Binding the strand edge of a DsrE family protein

How does a small protein hold on to a surface that is part bare backbone, part hydrocarbon and part charge? This site on a DsrE family protein presents a strand edge with hydrogen-bonding groups, flanked by nonpolar side chains and acidic aspartates. An 83-residue minibinder meets it mainly with its first helix and second strand.

Target sequence: MGRQLPRADVLLAVMGGPHVNDTVTSAVRLAQALLERGATVQIWTCGHATGLTKQSLGGSKPRNLENWEYDYPSSAMLAKELLDSFPEQLTWYSCRFCTEERGSQPHIEQIRLRPPFKFTEHLDAVDNALFLGVC

Starting binder sequence: GPPIEFAIRHAIPESPEAQNRAIKSLAQSVLLFMVSKERDESGRPIYAVRLPVPRDIDEGLLERRIEEFRALMGPGESEVRRV

In silico complex, binder last:
């Protein structure tokens, strides 16, 4: 009874697909805008999107030799930076079964694994859920 | 012109498994949509789903997507409205 998920204003559900990196970048930018305006946000990743917060991605994407001085953050670093910036407003969940099935562990430390059959608890904990589906 | 928005109001499936299947199926078929939980006139819980679509969407395609939604949500009344 007293283990209800904390309420949040918005759930951003990233369901994954072949273009999941672009979808996560969009979700992170939207989350940042909401967080800067004082909203509380949950993020949920499933499917291919669970791979985007793996520790093994490191801090940067691979560099192009012709542009070696340009350092782009990995999706995992983007997530870490957002979570570090808004620790009281942002929670990031990833589907446990998709993580195991796709070998997406270990995630960065701030990611919380959740079983997918409890997804409705997350939907119930928010005022609005925005789904970013397959691209 | 700018995209238009459809609102679909449908009874919430009773089981969490059916709820998860319905929402996941929409997410696999639709790039972007929003869901909120609301109540109908009788106080029963519904999903209010908002879908942006191109203004020139083929009406047959739109009807098929709505029928897919209804099939996944199970029996229950739904109302569709352009915004």
């Amino acid at each position: 009874m007293g283990r209800q998920l904390p309420r949040a204003d918005v759930l951003l559900a990233v369901m994954g697909g072949p273009h999941v990196n672009d979808t996560v970048t969009s979700a992170v930018r939207l989350a940042q805008a909401l967080l800067e305006r004082g909203a509380t946000v949950q993020i949920w990743t499933c499917g291919h999107a669970t791979g985007l917060t793996k520790q093994s991605l490191g801090g940067s994407k691979p560099r192009n030799l012709e542009n070696w001085e340009y350092d782009y953050p990995s999706s995992a670093m983007l997530a870490k930076e957002l979570l570090d910036s808004f620790p009281e407003q942002l929670t990031w969940y990833s589907c446990r079964f998709c993580t195991e099935e796709r070998g997406s562990q270990p995630h960065i430390e701030q990611i919380r694994l959740r079983p997918p059959f409890k997804f409705t608890e997350h939907l119930d904990a928010v005022d609005n859920a925005l789904f970013l589906g397959v691209c | 012109g700018p995209p238009i928005e459809f609102a679909i109001r449908h009874a919430i499936p009773e089981s969490p498994e059916a709820q998860n299947r319905a929402i996941k199926s929409l997410a696999q078929s639709v790039l972007l949509f929003m869901v909120s939980k609301e109540r109908d006139e009788s106080g029963r819980p519904i999903y209010a789903v908002r879908l942006p679509v191109p203004r020139d969407i083929d009406e047959g395609l739109l009807e098929r997507r709505i029928e897919e939604f209804r099939a996944l949500m199970g029996p229950g009344e739904s109302e569709v409205r352009r915004v």

All structures and binding effects here are computed estimates that would need to be confirmed by experiment. Each design adds binder mutations to the reference, the best design so far, and is compared with it.

1. Problem: N20Y replaces Asn20, which sits in the binder's first helix against target Thr120. Is predicted binding tighter, looser or the same? Solution: Tighter, and N20Y enters the reference. Tyr20 reaches target Met15, Pro116 and Phe119, while binder Pro16 settles against target Thr120. An aromatic ring probably covers this nonpolar patch better than a short, polar amide can.

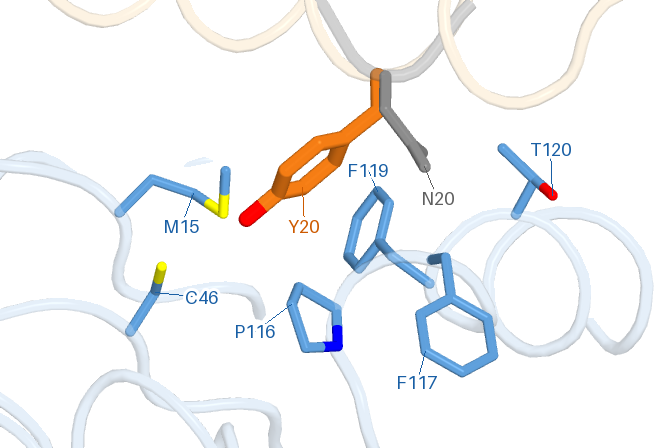
N20Y, with the old side chain in gray, the new one in orange, and target residues including Met15, Pro116, Phe119 and Thr120 in blue. Only one of the repeated predictions is pictured each time, with dashes for its possible hydrogen bonds; some don't hold up in repeat predictions, and the text doesn't count them.

2. Problem: M34S shortens Met34, a second-strand residue that only grazes target Asn128 and Ala129. Does it reduce the modelled affinity? Solution: No, predicted affinity seems steady, and the reference stands. Ser34 brushes target Ala129 and Leu130, and binder Val35 gains contact with target Leu123. The long methionine side chain apparently contributes little here.

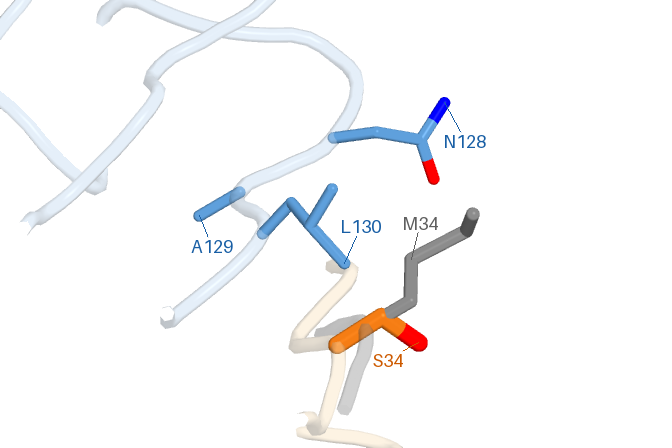
M34S beside target Asn128, Ala129 and Leu130.

3. Problem: S36D puts an acid in place of second-strand Ser36, which lightly touches target Asp127 and Asn128. How would you characterise its impact on the bound state? Solution: The bound state is predicted to be destabilised, so serine stays. Asp36 skims the same residues and target Ala129, while binder Pro16 loses its contact with target Thr120. Repulsion between the new carboxylate and target Asp127 is a plausible cause.

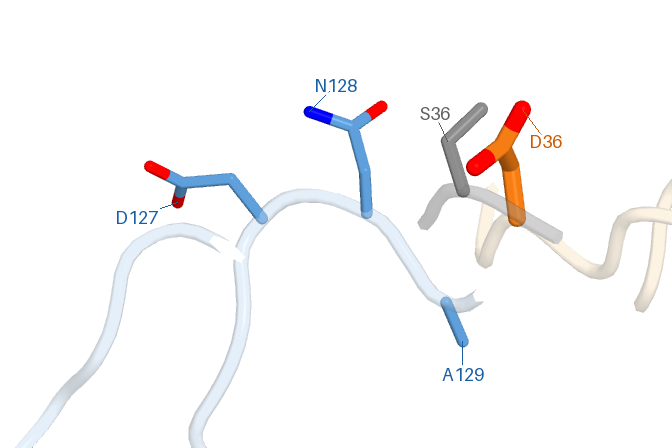
S36D beside target Asp127, Asn128 and Ala129.

4. Problem: P16L replaces Pro16, which rests against target Thr120 from the binder's first helix. What's the verdict? Solution: Unfavourable, with weaker predicted binding, so proline is kept. Leu16 still meets target Thr120, and binder Ser36 gains packing against target Asn128, so the contacts do not explain the loss. Proline's rigid ring may help to shape this end of the helix.

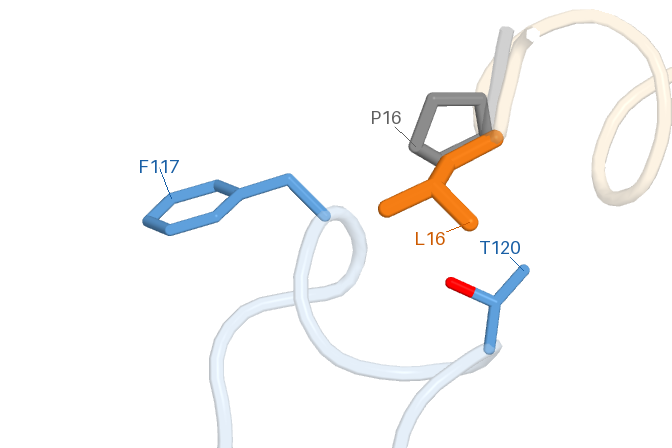
P16L with target Phe117 and Thr120.

5. Problem: S29L changes a first-helix serine with no lasting target contact. L31P changes a loop leucine that lies against target Gly133 and Cys135 and shares a backbone hydrogen bond with that glycine. Should the pair be avoided? Solution: Not necessarily; it is predicted to be neutral, though it is not carried forward. Leu29 grazes target Val134, and binder Leu32 gains contact with target Leu132. Pro31 loses the leucine's packing but keeps the hydrogen bond, presumably through its carbonyl, since proline has no backbone NH. Both mutations may be harmless, or their effects may cancel.

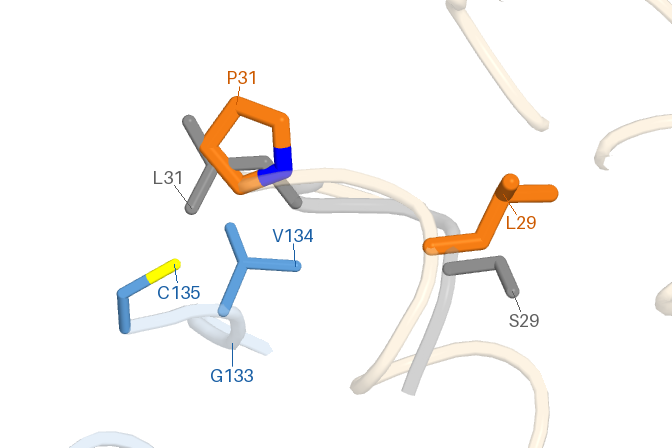
S29L and L31P with target Gly133, Val134 and Cys135.

6. Problem: Y20F removes the hydroxyl from Tyr20, the helix residue lying on target Met15, Pro116 and Phe119. Would you expect tighter, looser or the same binding? Solution: About the same in the prediction, and tyrosine remains. Phe20 keeps target Pro116 and Phe119 but no longer packs against target Met15. This suggests that the ring, more than the hydroxyl, supplies tyrosine's advantage over asparagine.

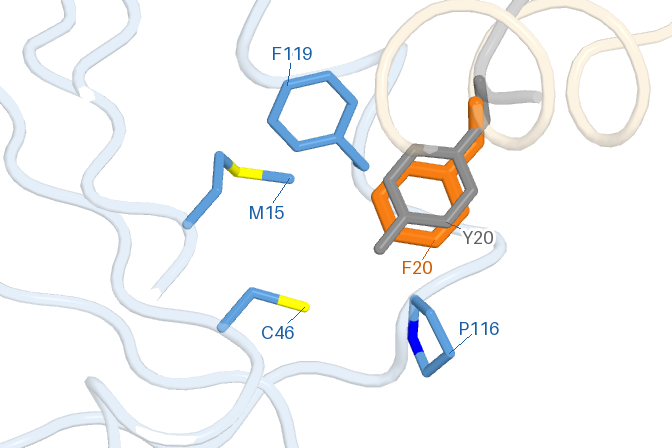
Y20F among target Met15, Cys46, Pro116 and Phe119.

7. Problem: V35Y and S36Y put adjacent tyrosines in the second strand. Val35 contacts target Phe131 and makes a backbone hydrogen bond with target Ala129, while Ser36 skims target Asp127 and Asn128. What happens to the bound state? Solution: It is computed to be less stable, and both mutations are dropped. The tyrosines keep the old contacts, but binder Gln19 loses its packing against target Thr120. The added bulk may shift the binder's seating, although neither mutation can be singled out.

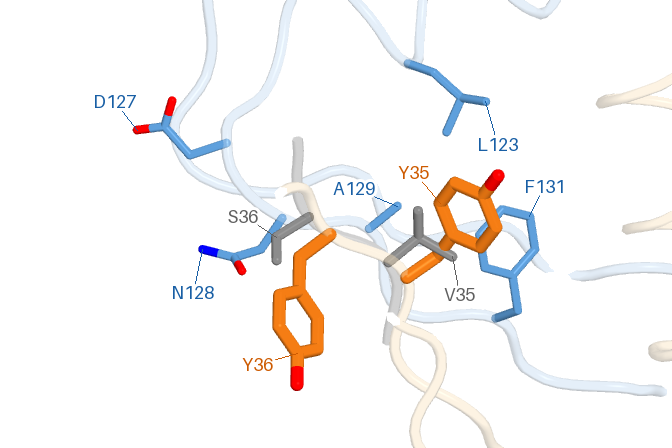
V35Y and S36Y with target Leu123, Asp127, Asn128, Ala129 and Phe131.

8. Problem: L31F brings a ring to the loop, where Leu31 touches target Gly133 and Cys135 and hydrogen-bonds to the glycine's backbone. What's the verdict on this design? Solution: Neutral. Predicted binding is essentially unchanged, and the reference keeps leucine. Phe31 retains the hydrogen bond and the cysteine contact but gives up packing on the glycine, while binder Val35 picks up target Leu123. The backbone seems to matter more than the side chain at this position.

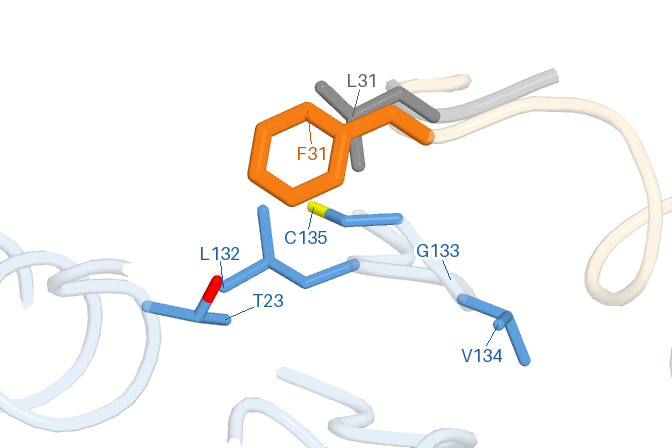
L31F near target Thr23, Leu132, Gly133, Val134 and Cys135.

9. Problem: K37I replaces Lys37, which forms a salt bridge from the second strand to target Asp124. Is this a mutation to avoid? Solution: Not necessarily; its computed effect is neutral, and lysine stays. Ile37 lies against target Leu123 and Asp124. Binder Gln19 and Tyr47 gain hydrogen bonds to target Thr120, and binder Pro16 moves from that threonine to target Phe117. These new interactions may make up for the lost charge pair.

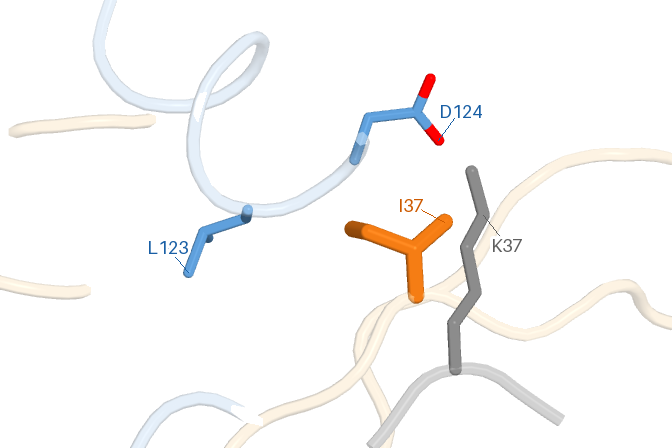
K37I with target Leu123 and Asp124.

10. Problem: L31V shortens loop residue Leu31, which has a backbone hydrogen bond to target Gly133 and packs there and on target Cys135. Is modelled binding tighter, looser or the same? Solution: Much the same, leaving the reference as it is. Val31 preserves the hydrogen bond and the cysteine contact, though not the packing on the glycine. As with proline and phenylalanine, the surviving backbone bond probably accounts for the tolerance.

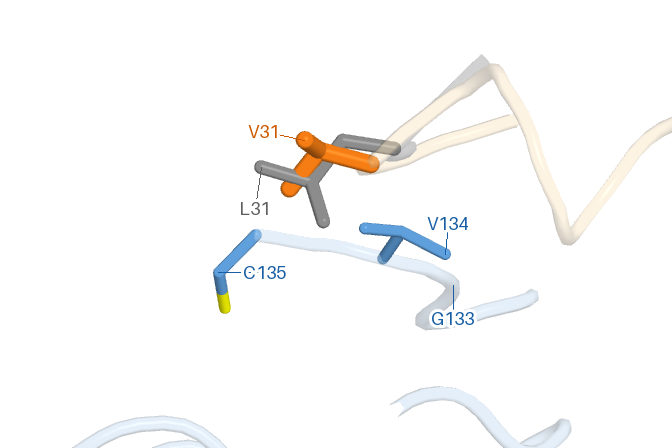
L31V beside target Gly133, Val134 and Cys135.

11. Problem: S36R places a long, basic side chain on the second strand, where Ser36 makes glancing contact with target Asp127 and Asn128. Does it reduce affinity? Solution: No, predicted affinity seems to increase, and S36R joins N20Y in the reference. Arg36 touches the same residues just as lightly, with no salt bridge evident, so direct contacts do not explain the gain. Longer-range attraction to target Asp127 would fit both this result and the opposite one for aspartate.

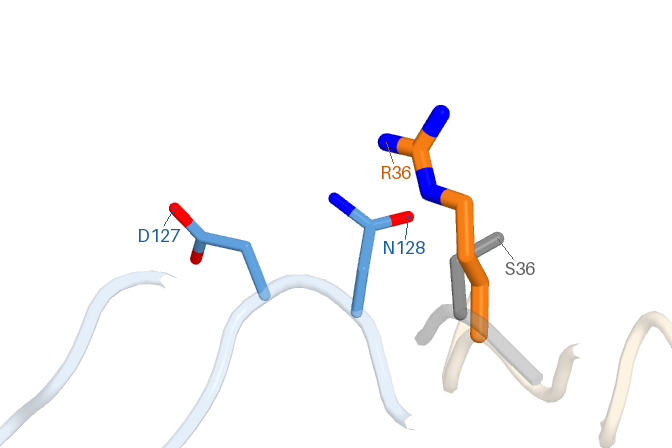
S36R beside target Asp127 and Asn128.

12. Problem: P16I replaces the helix proline that contacts target Thr120. F33I replaces a second-strand phenylalanine that both packs against target Phe131 and hydrogen-bonds to its backbone. How would you describe their impact on the bound state? Solution: The modelled complex is destabilised, and neither is kept. Ile16 touches target Phe117 as well as Thr120, and Ile33 retains both interactions with target Phe131, so the contacts offer no clear cause. Because P16L alone is also unfavourable, losing proline may contribute, but the effect of F33I is not isolated.

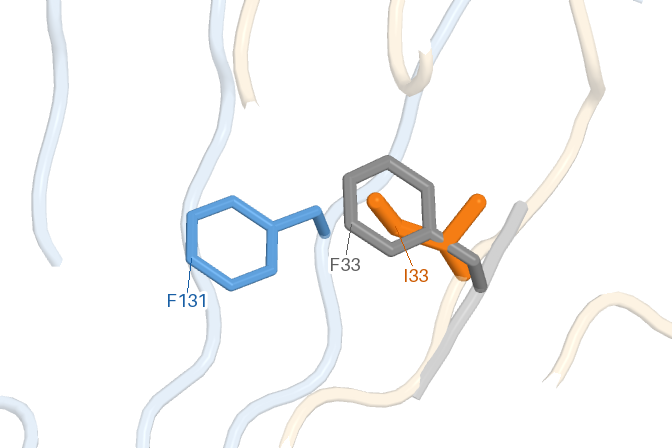
F33I against target Phe131.

13. Problem: Y20L replaces the helix tyrosine resting on target Pro116 and Phe119, and L32V trims a second-strand leucine resting on target Leu130. What's the verdict on the pair? Solution: Unfavourable, with weaker binding expected, so the reference holds. Leu20 keeps the tyrosine's partners, Val32 switches to target Leu132, and binder Met34 gains contact with target Asn128. Leucine may cover the patch less fully than a tyrosine or phenylalanine ring, though L32V could equally be responsible.

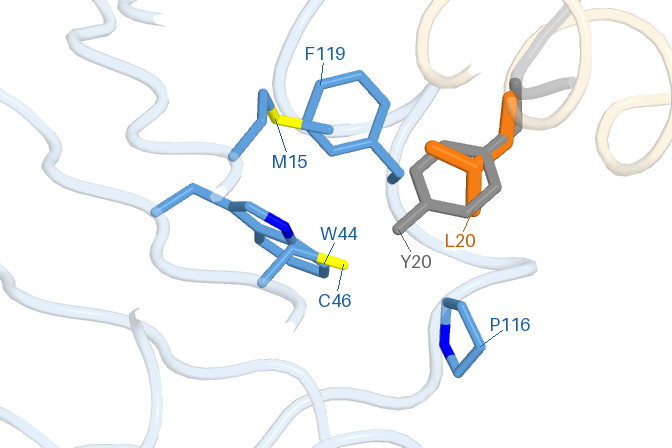
Y20L among target Met15, Trp44, Cys46, Pro116 and Phe119.

14. Problem: K24E and A27G both alter the first helix. Lys24 lies against target Met15 and Cys46, while Ala27 touches the same methionine and shares a backbone hydrogen bond with target Val134. Should this combination be avoided? Solution: Yes, predicted binding drops sharply, and the design is set aside. Glu24 keeps only the methionine contact, and Gly27 keeps only the hydrogen bond. Lost packing, reversed charge and glycine's tendency to loosen helices could all contribute, and this design cannot separate them.

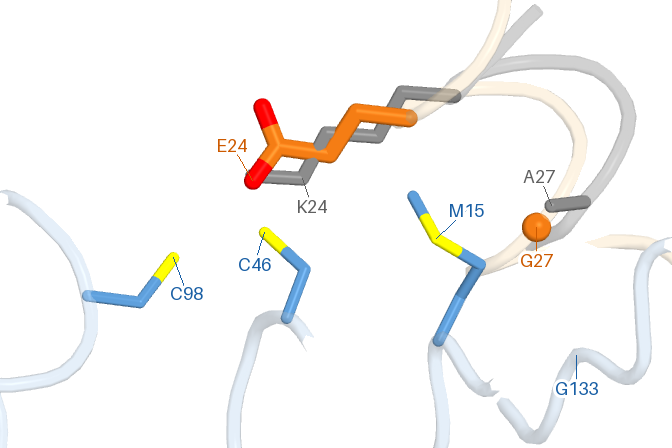
K24E and A27G with target Met15, Cys46, Cys98 and Gly133.

15. Problem: M34F and V35E change neighbours in the second strand. In this reference, Met34 rests on target Leu130, and Val35 contacts target Phe131 while pairing with the backbone of target Ala129. Is predicted binding tighter, looser or the same? Solution: Far looser, and the reference is retained. The binder cannot be placed reliably on the target, so its new contacts are unknown. Forcing a charged glutamate against a nonpolar ring is a plausible cause, but M34F may share the blame.

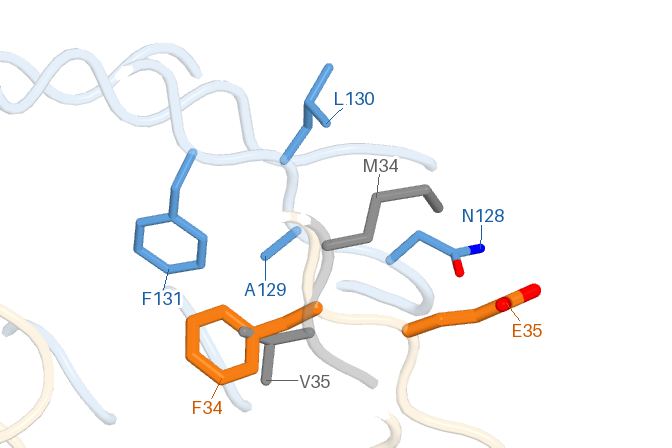
M34F and V35E laid onto the earlier design's pose, with target Asn128, Ala129, Leu130 and Phe131.

16. Problem: F33M and V35I change second-strand residues that both lean on target Phe131. Phe33 also hydrogen-bonds to that residue's backbone, and Val35 to the backbone of target Ala129. Do these mutations lower affinity? Solution: No, computed affinity appears to rise, and both enter the reference. Met33 and Ile35 preserve all these interactions. Binder Ala27 now reaches target Phe131 but loses its hydrogen bond to target Val134, and binder Leu32 loses its packing against target Leu130. A flexible methionine and a slightly larger isoleucine may fit around the target's ring more snugly, with the credit belonging to the pair.

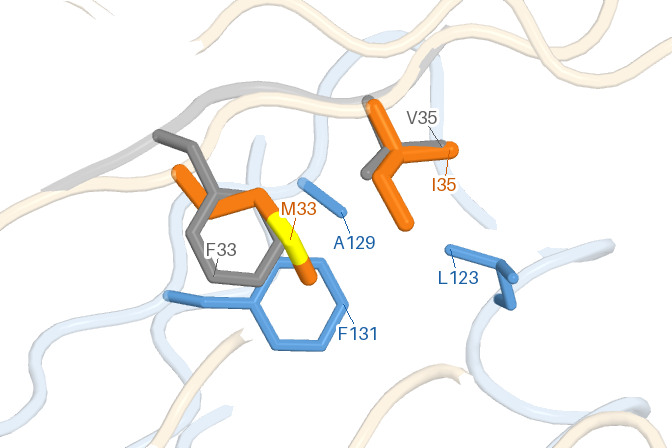
F33M and V35I with target Leu123, Ala129 and Phe131.

The best design overall is design 16, which carries N20Y, F33M, V35I and S36R. It is predicted to bind far better than the starting binder, and its interface is modelled with confidence.

Final binder sequence: GPPIEFAIRHAIPESPEAQYRAIKSLAQSVLLMMIRKERDESGRPIYAVRLPVPRDIDEGLLERRIEEFRALMGPGESEVRRV

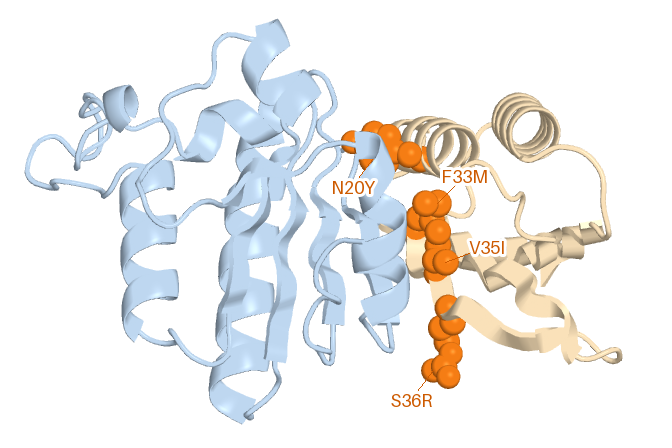
The whole final complex, with the target in pale blue, the binder in pale orange and the side chains that differ from the start as orange spheres.

What, then, does this target want from a binder? The predictions favour backbone pairing along its strand edge and the adjoining loop, with binder Val30, Leu31, Met33 and Ile35 bonded to target Val134, Gly133, Phe131 and Ala129 respectively. They also favour nonpolar side chains around target Phe131: methionine at binder position 33 together with isoleucine at 35, supported by Ile23 and Ala27 from the helix. Binder position 20 does best with an aromatic ring over target Pro116 and Phe119, and position 36 with a positively charged arginine near target Asp127. Binder positions 31, 34 and 37 appear more forgiving, since each accepts the single mutations tried there.

The predictions argue against an acid at binder position 36 and against replacing binder Pro16. On the less direct evidence of paired mutations, they also favour keeping binder Lys24 and Ala27 in place, and keeping negative charge or a bulky ring out of position 35.